Researcher: The target is a cupin domain-containing protein from Spirosomataceae, possibly just one domain. The site is mostly beta strands, and the binder is a 65-residue miniprotein.

Target sequence: MSRTDALSPEQLREELEENTQNQSVGDTLLFENDKVKVWHICLQPGERIHYHRHNYDYFWTVLQDGQGVSNQEDGSQVSFTFKKGQTSFQNIIEQGSSIHDLKNTGTGILEFITTELK

Starting binder: QRYTATVEFDDDNGGTAEVEFDDGSEYYATLDADGNIDFEYDDDLDDDEIEYIRAVIIYVLFNVI

Predicted starting complex, target first:
Amino acid sequence: MSRTDALSPEQLREELEENTQNQSVGDTLLFENDKVKVWHICLQPGERIHYHRHNYDYFWTVLQDGQGVSNQEDGSQVSFTFKKGQTSFQNIIEQGSSIHDLKNTGTGILEFITTELK
Amino acid sequence: QRYTATVEFDDDNGGTAEVEFDDGSEYYATLDADGNIDFEYDDDLDDDEIEYIRAVIIYVLFNVI
């Protein structure tokens, strides 16, 4: 299925079920050692990253202003407007594992560096 | 309970969150640059409801990407 295809609610549920153990939280793994994984995410307008699970604490920095939508495990949906340089830390150890997708709903490139802390 | 949320971040890592639940109720929060969340609502809520809604707001601001 193309990264730009629109998905029905049923297709999203199927993707979630297929990806419950998908720990690829970005498009490209840039660096990994025994302490960190560093990922690049680069989405053209309408592209998505499939559902993926975070099991490590992580943080990201957005590289461009942008807009996205993320579907959650329970079917809830969150729309975002991002500002270049925005950085956010997610405490998975404290708050528990999460699984979600992300779609670029803006007109420019939606781009992040995401760093997982093993 | 499912929801739809809209989160807008500003230049200072602050932002806003609007959360609409399937029952049509809506809640609003602001995040300032120091990390403080101001959670606003007009509904008559008990403490358990407030705690749950606050947890959703924190989640959508910090944990969805």

Modeller: Every structure and binding effect here is computed, not measured. The binder's first strand pairs with the target's Gln77 to Thr81, while its C-terminal tail lies against the target's Trp60, Phe80, Phe82 and Phe112.

Researcher: If the starting binder acquires A5N and V7A, which way would binding move?

Modeller: Sharply downward, most likely, with no reliable pose. The binder's Ala5 and Val7 pair with the target strand and rest on its Val78 and Phe80. Adding polarity and trimming a side chain could each weaken that greasy contact.

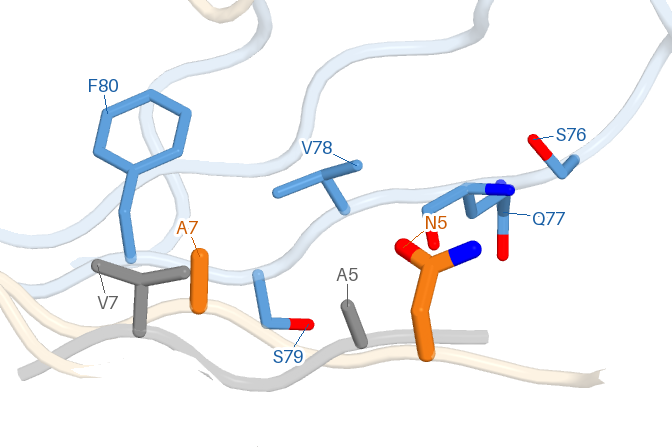
A5N and V7A near the target's Val78 and Phe80, with old side chains gray, new ones orange and target residues blue. Dashes in these pictures mark polar contacts in a single prediction; the text counts only contacts that most of the models share.

Researcher: Describe the change in predicted affinity from V7K and V60E.

Modeller: It falls steeply, and the pose becomes uncertain. These binder valines cover the target's Phe80 and Val78, respectively, where burying charges is probably costly.

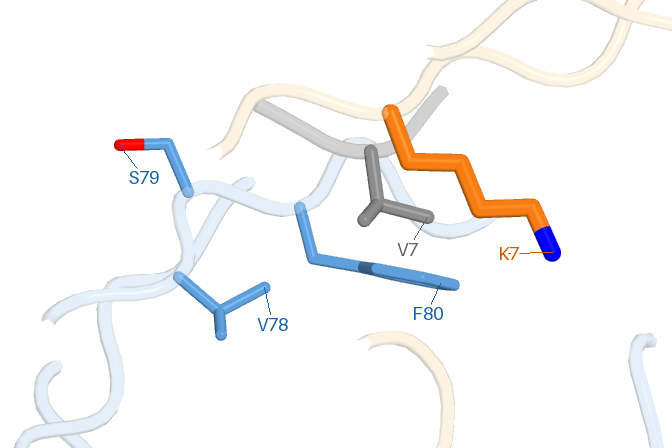
V7K beside the target's Val78, Ser79 and Phe80.

Researcher: Do Y3D and T6Q strengthen, weaken or preserve binding?

Modeller: They weaken it greatly, by this estimate, leaving no dependable pose. In the first strand, binder Tyr3 leans on the target's Ser76 and pairs with Gln77, whereas binder Thr6 only grazes Ser79. That makes Y3D the likelier cause, though it isn't isolated.

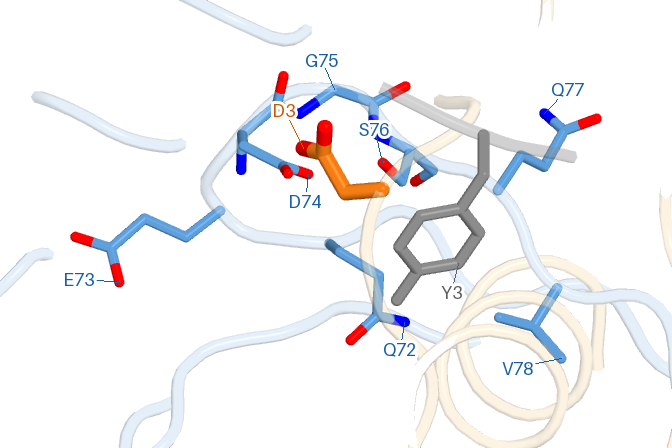
Y3D, overlaid on the earlier design's pose, near the target's Ser76 and Gln77.

Researcher: Tell me if Y3E with F9W compromises binding.

Modeller: Yes, severely, in the prediction, and no clear pose emerges. Binder Tyr3 again loses its ring, while tryptophan may crowd the target's Phe80 and Gln86, where binder Phe9 sits.

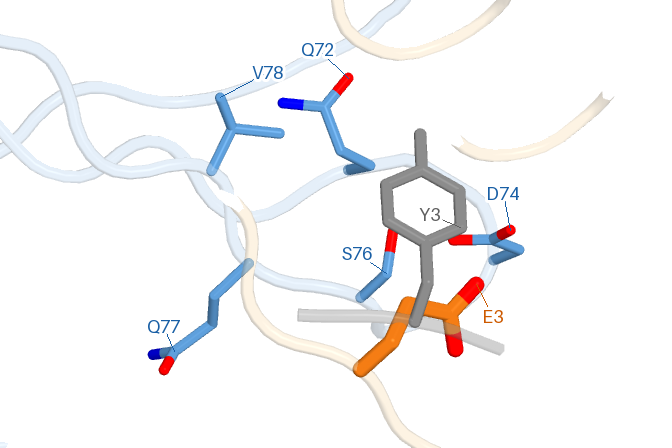
Y3E near the target's Asp74, Ser76 and Gln77.

Researcher: Suppose the parent sequence gains A5N and V7I. Where does binding go?

Modeller: Far down, most likely, without a trustworthy pose. Isoleucine keeps binder position 7 hydrophobic, so suspicion falls on polar Asn5 facing the target's Val78, but the extra bulk could also matter.

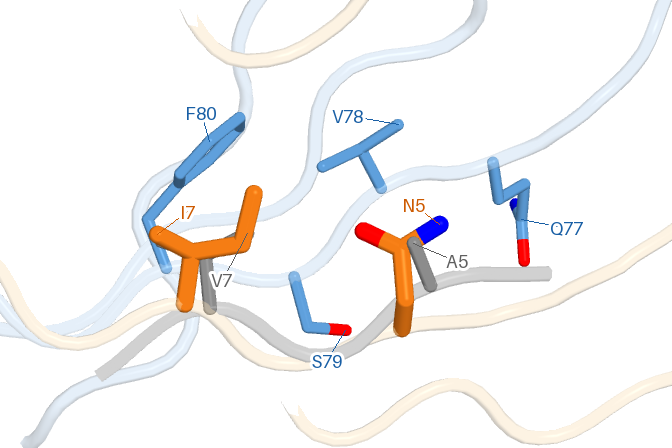
A5N and V7I beside the target's Val78 and Phe80.

Researcher: What happens to predicted affinity with A5Y and D11Q?

Modeller: It drops heavily, with no settled pose. The binder's loop residue Asp11 merely brushes the target's Lys83, so the likelier problem is a large ring replacing Ala5 against the target's Val78.

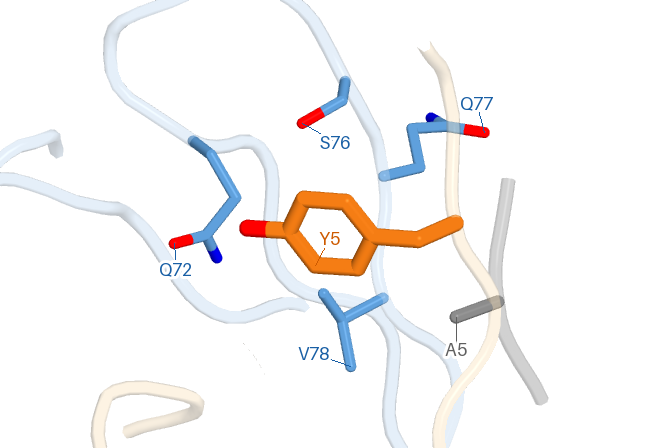
A5Y near the target's Gln72 and Val78.

Researcher: What is your best estimate for D10N?

Modeller: It preserves predicted binding, and the parent sequence stays. Binder Asp10, in the first strand, hardly reaches the target's Lys83; asparagine only skims Lys83 and Gln86. The charge seems dispensable.

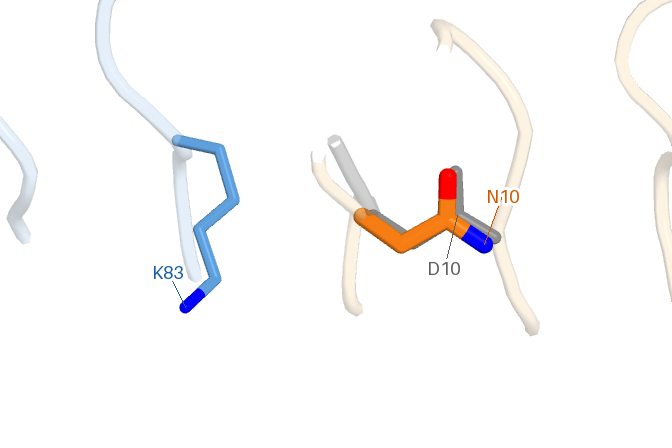
D10N beside the target's Lys83.

Researcher: Do E8V and I65V compromise binding?

Modeller: No, they strengthen predicted binding, and this candidate becomes the parent sequence. Binder Val8 rests on the target's Thr81 as glutamate did, and valine suits strands. The smaller terminal Val65 keeps the target's Trp60 and Phe112, while binder Val64 picks up Trp60 and Phe82. The tail's end switches its backbone hydrogen bonds from the target's Tyr58 and Trp60 to His54 and His100. Either edit could be responsible.

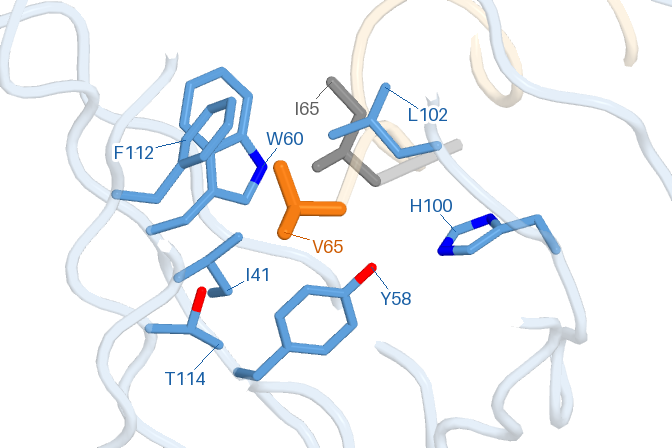
I65V among the target's Trp60, His100 and Phe112.

Researcher: If the parent sequence acquires F9Y and I37V, which way would binding move?

Modeller: Probably nowhere, so neither is kept. Binder Tyr9 retains phenylalanine's contacts and adds the target's Trp60. Binder position 37, in the fourth strand, has no lasting target contact either way.

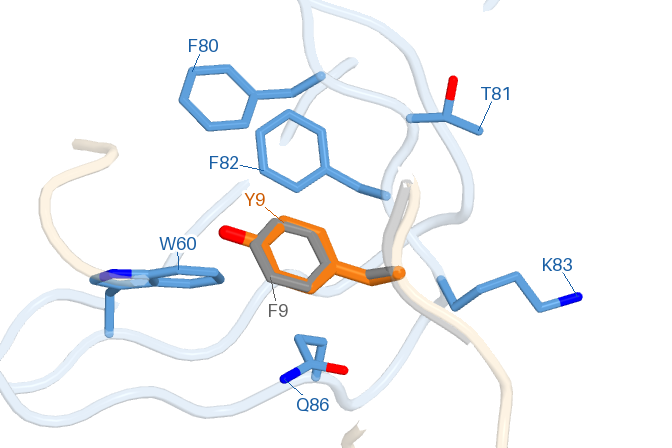
F9Y near the target's Trp60, Phe80, Phe82 and Gln86.

Researcher: Describe the predicted effect of Y3Q and V65I.

Modeller: Predicted affinity plunges, and the pose is unreliable. The starting binder accommodates Ile65 against the target's Trp60, so losing binder Tyr3's ring over the target's Ser76 is the stronger suspect.

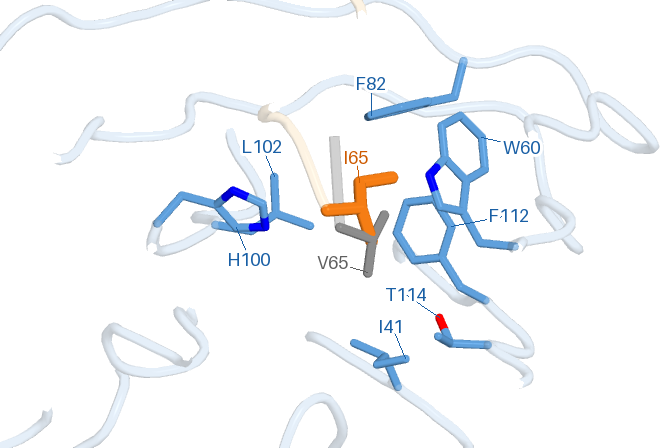
V65I among the target's Ile41, Trp60 and Phe112.

Researcher: Do T6E and F62Y strengthen, weaken or preserve binding?

Modeller: They preserve it, by this estimate, and aren't carried forward. Binder position 6 still just grazes the target's Ser79. Binder position 62, in the helix, hydrogen-bonds to the target's Gln90 through its backbone, which either ring allows.

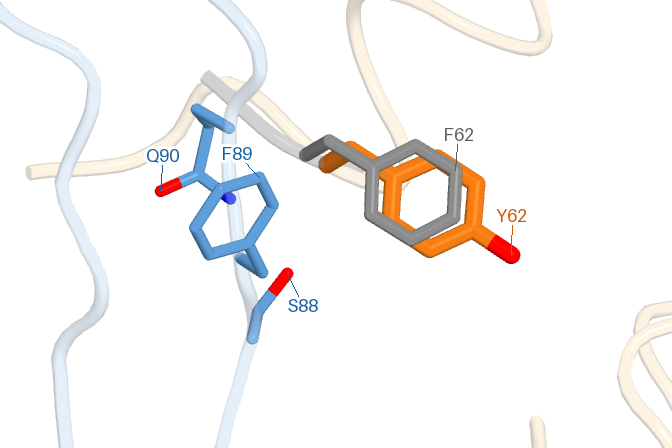
F62Y beside the target's Ser88, Phe89 and Gln90.

Researcher: Tell me if F9A with N13R compromises binding.

Modeller: No, predicted binding is intact, though the parent sequence stays. Binder Ala9 still pairs with the target's Thr81 but gives up Phe80 and Phe82. In the binder's second strand, Arg13 loses asparagine's hydrogen bond to the target's Thr87. The contacts don't explain why this costs so little.

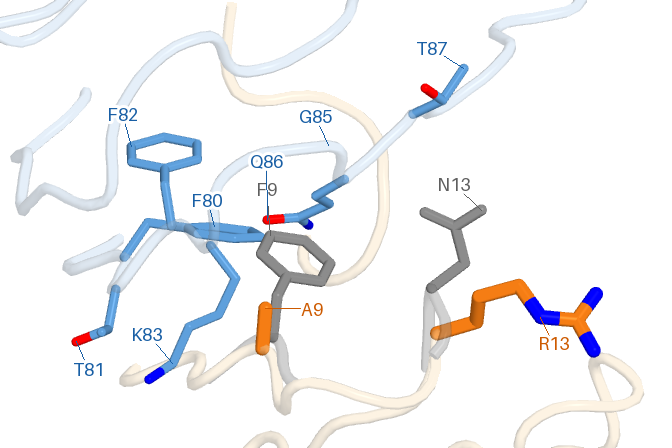
F9A and N13R near the target's Phe80, Phe82 and Thr87.

Researcher: And if the parent sequence acquires Y59D?

Modeller: Binding most likely moves upward, making this the new parent sequence. The binder's helical Tyr59 lies against and hydrogen-bonds to the target's Gln72, which aspartate scarcely reaches. Binder Asn63, however, gains a hydrogen bond to the target's Tyr58, so removing the ring may let the tail settle better.

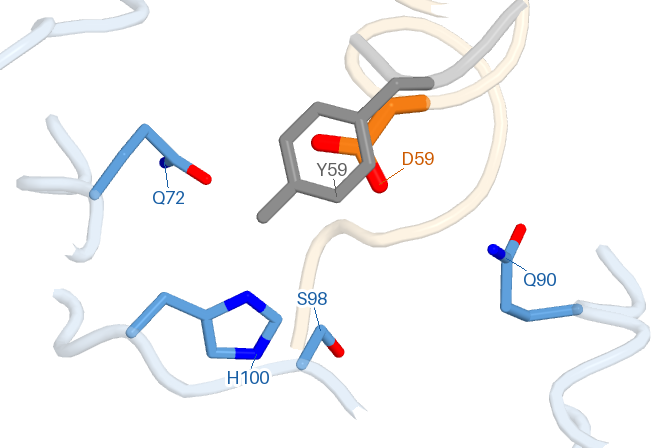
Y59D near the target's Gln72, Gln90 and His100.

Researcher: How does predicted affinity change with F9V and N13D?

Modeller: It falls, so both are dropped. Binder Val9 loses the target's Trp60 and Phe82, and Asp13 loses Gln86 and Thr87. Unlike alanine earlier, Val9 also loses its backbone pairing with the target's Thr81. A frayed strand end may be the difference.

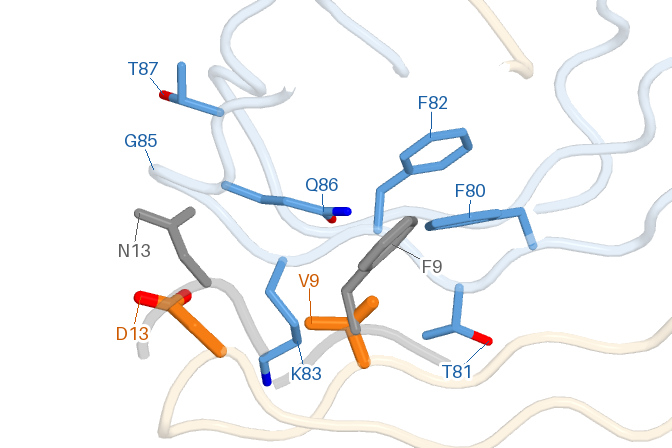
F9V and N13D near the target's Thr81, Gln86 and Thr87.

Researcher: What is your best estimate for V7T and V65Q?

Modeller: They greatly weaken predicted binding. Binder Thr7 keeps valine's contacts, and Gln65 even adds the target's Leu102 and a hydrogen bond to Thr114. Both put polar groups against hydrophobic surfaces, though, and shedding their water may cost more than the contacts repay.

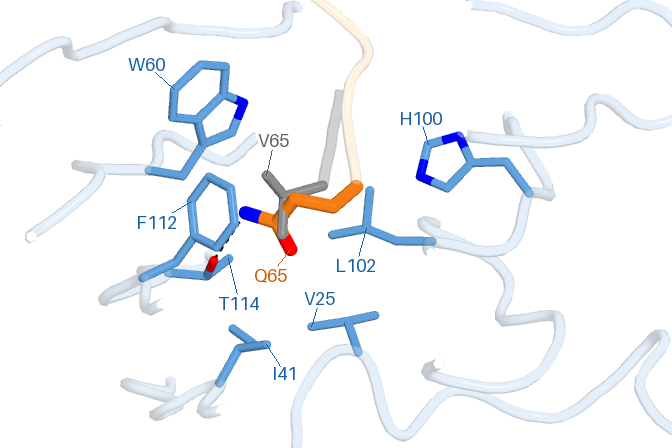
V65Q among the target's Trp60, Leu102, Phe112 and Thr114.

Researcher: Do F9Y and F62L compromise binding?

Modeller: They don't; predicted binding strengthens, and this candidate becomes the parent sequence. Binder Tyr9 keeps the same aromatic partners. Where binder Phe62 now only skims the surface, leucine nestles against the target's Phe89 and Gln90, its backbone hydrogen-bonding to Trp60. Binder Asp59 also gains a hydrogen bond to the target's Gln90. A better-seated helix is plausible, but neither edit is tested alone.

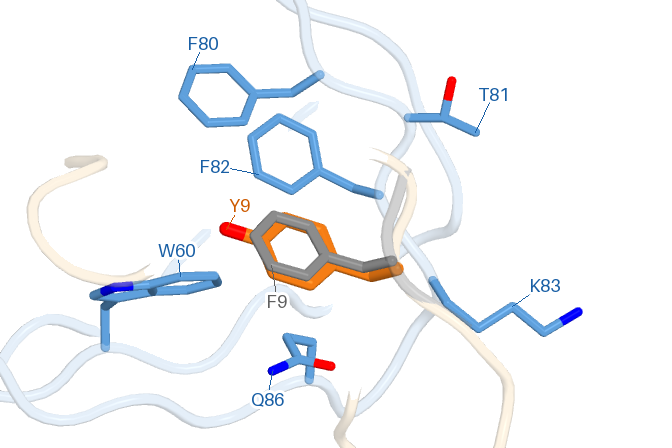
F9Y beside the target's Trp60, Phe80 and Phe82.

Researcher: If the parent sequence acquires V7L, which way would binding move?

Modeller: Sharply downward, most likely, so valine stays. Binder Leu7 still pairs with the target's Ser79 and Thr81 and touches Phe80, but binder Tyr9 loses the target's Trp60 and Phe80. The longer side chain may displace its neighbour, so shape seems to matter alongside hydrophobicity.

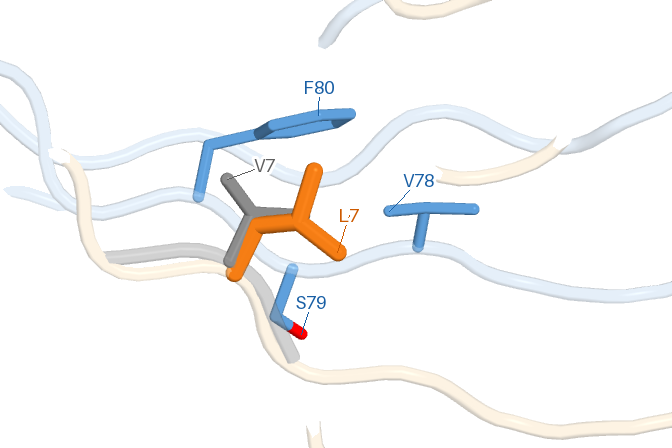
V7L beside the target's Val78, Ser79 and Phe80.

Researcher: Which design is best overall?

Modeller: The one carrying E8V, F9Y, Y59D, F62L and I65V. Its predicted binding is far better than the starting binder's, and its interface is modelled with confidence.

Final binder: QRYTATVVYDDDNGGTAEVEFDDGSEYYATLDADGNIDFEYDDDLDDDEIEYIRAVIIDVLLNVV

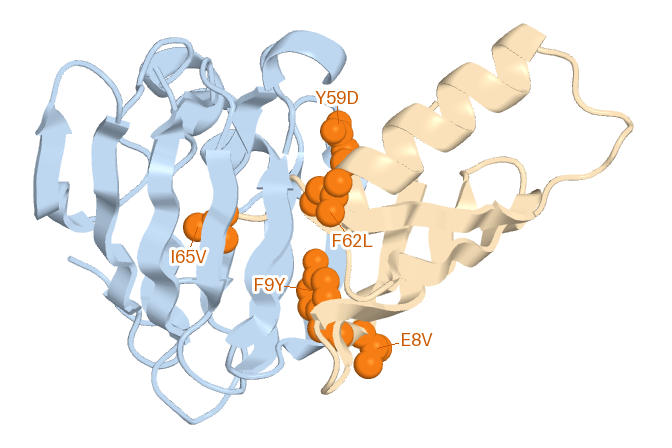
The final complex, with the target pale blue, the binder pale orange and side chains that differ from the start as orange spheres.

Researcher: What does this target want from a binder?

Modeller: The predictions favor a strand paired along the target's Gln77 to Thr81, with binder Tyr3 over Ser76, small Ala5 on Val78 and compact Val7 on Phe80. Every candidate altering those positions fares far worse, although only V7L is isolated. Binder position 9 accommodates phenylalanine or tyrosine, and apparently alanine while the pairing holds. Binder positions 6 and 10 seem tolerant.

In the binder's helix, they favor aspartate over tyrosine at 59, a hydrophobic Val60 against the target's Val78, and possibly leucine at 62. In the tail, they favor small hydrophobic residues, Val64 and Val65, against the target's aromatic cluster around Trp60. They argue against extra bulk at binder positions 5 and 7, and against polar or charged side chains on those greasy surfaces, even when these bring new hydrogen bonds.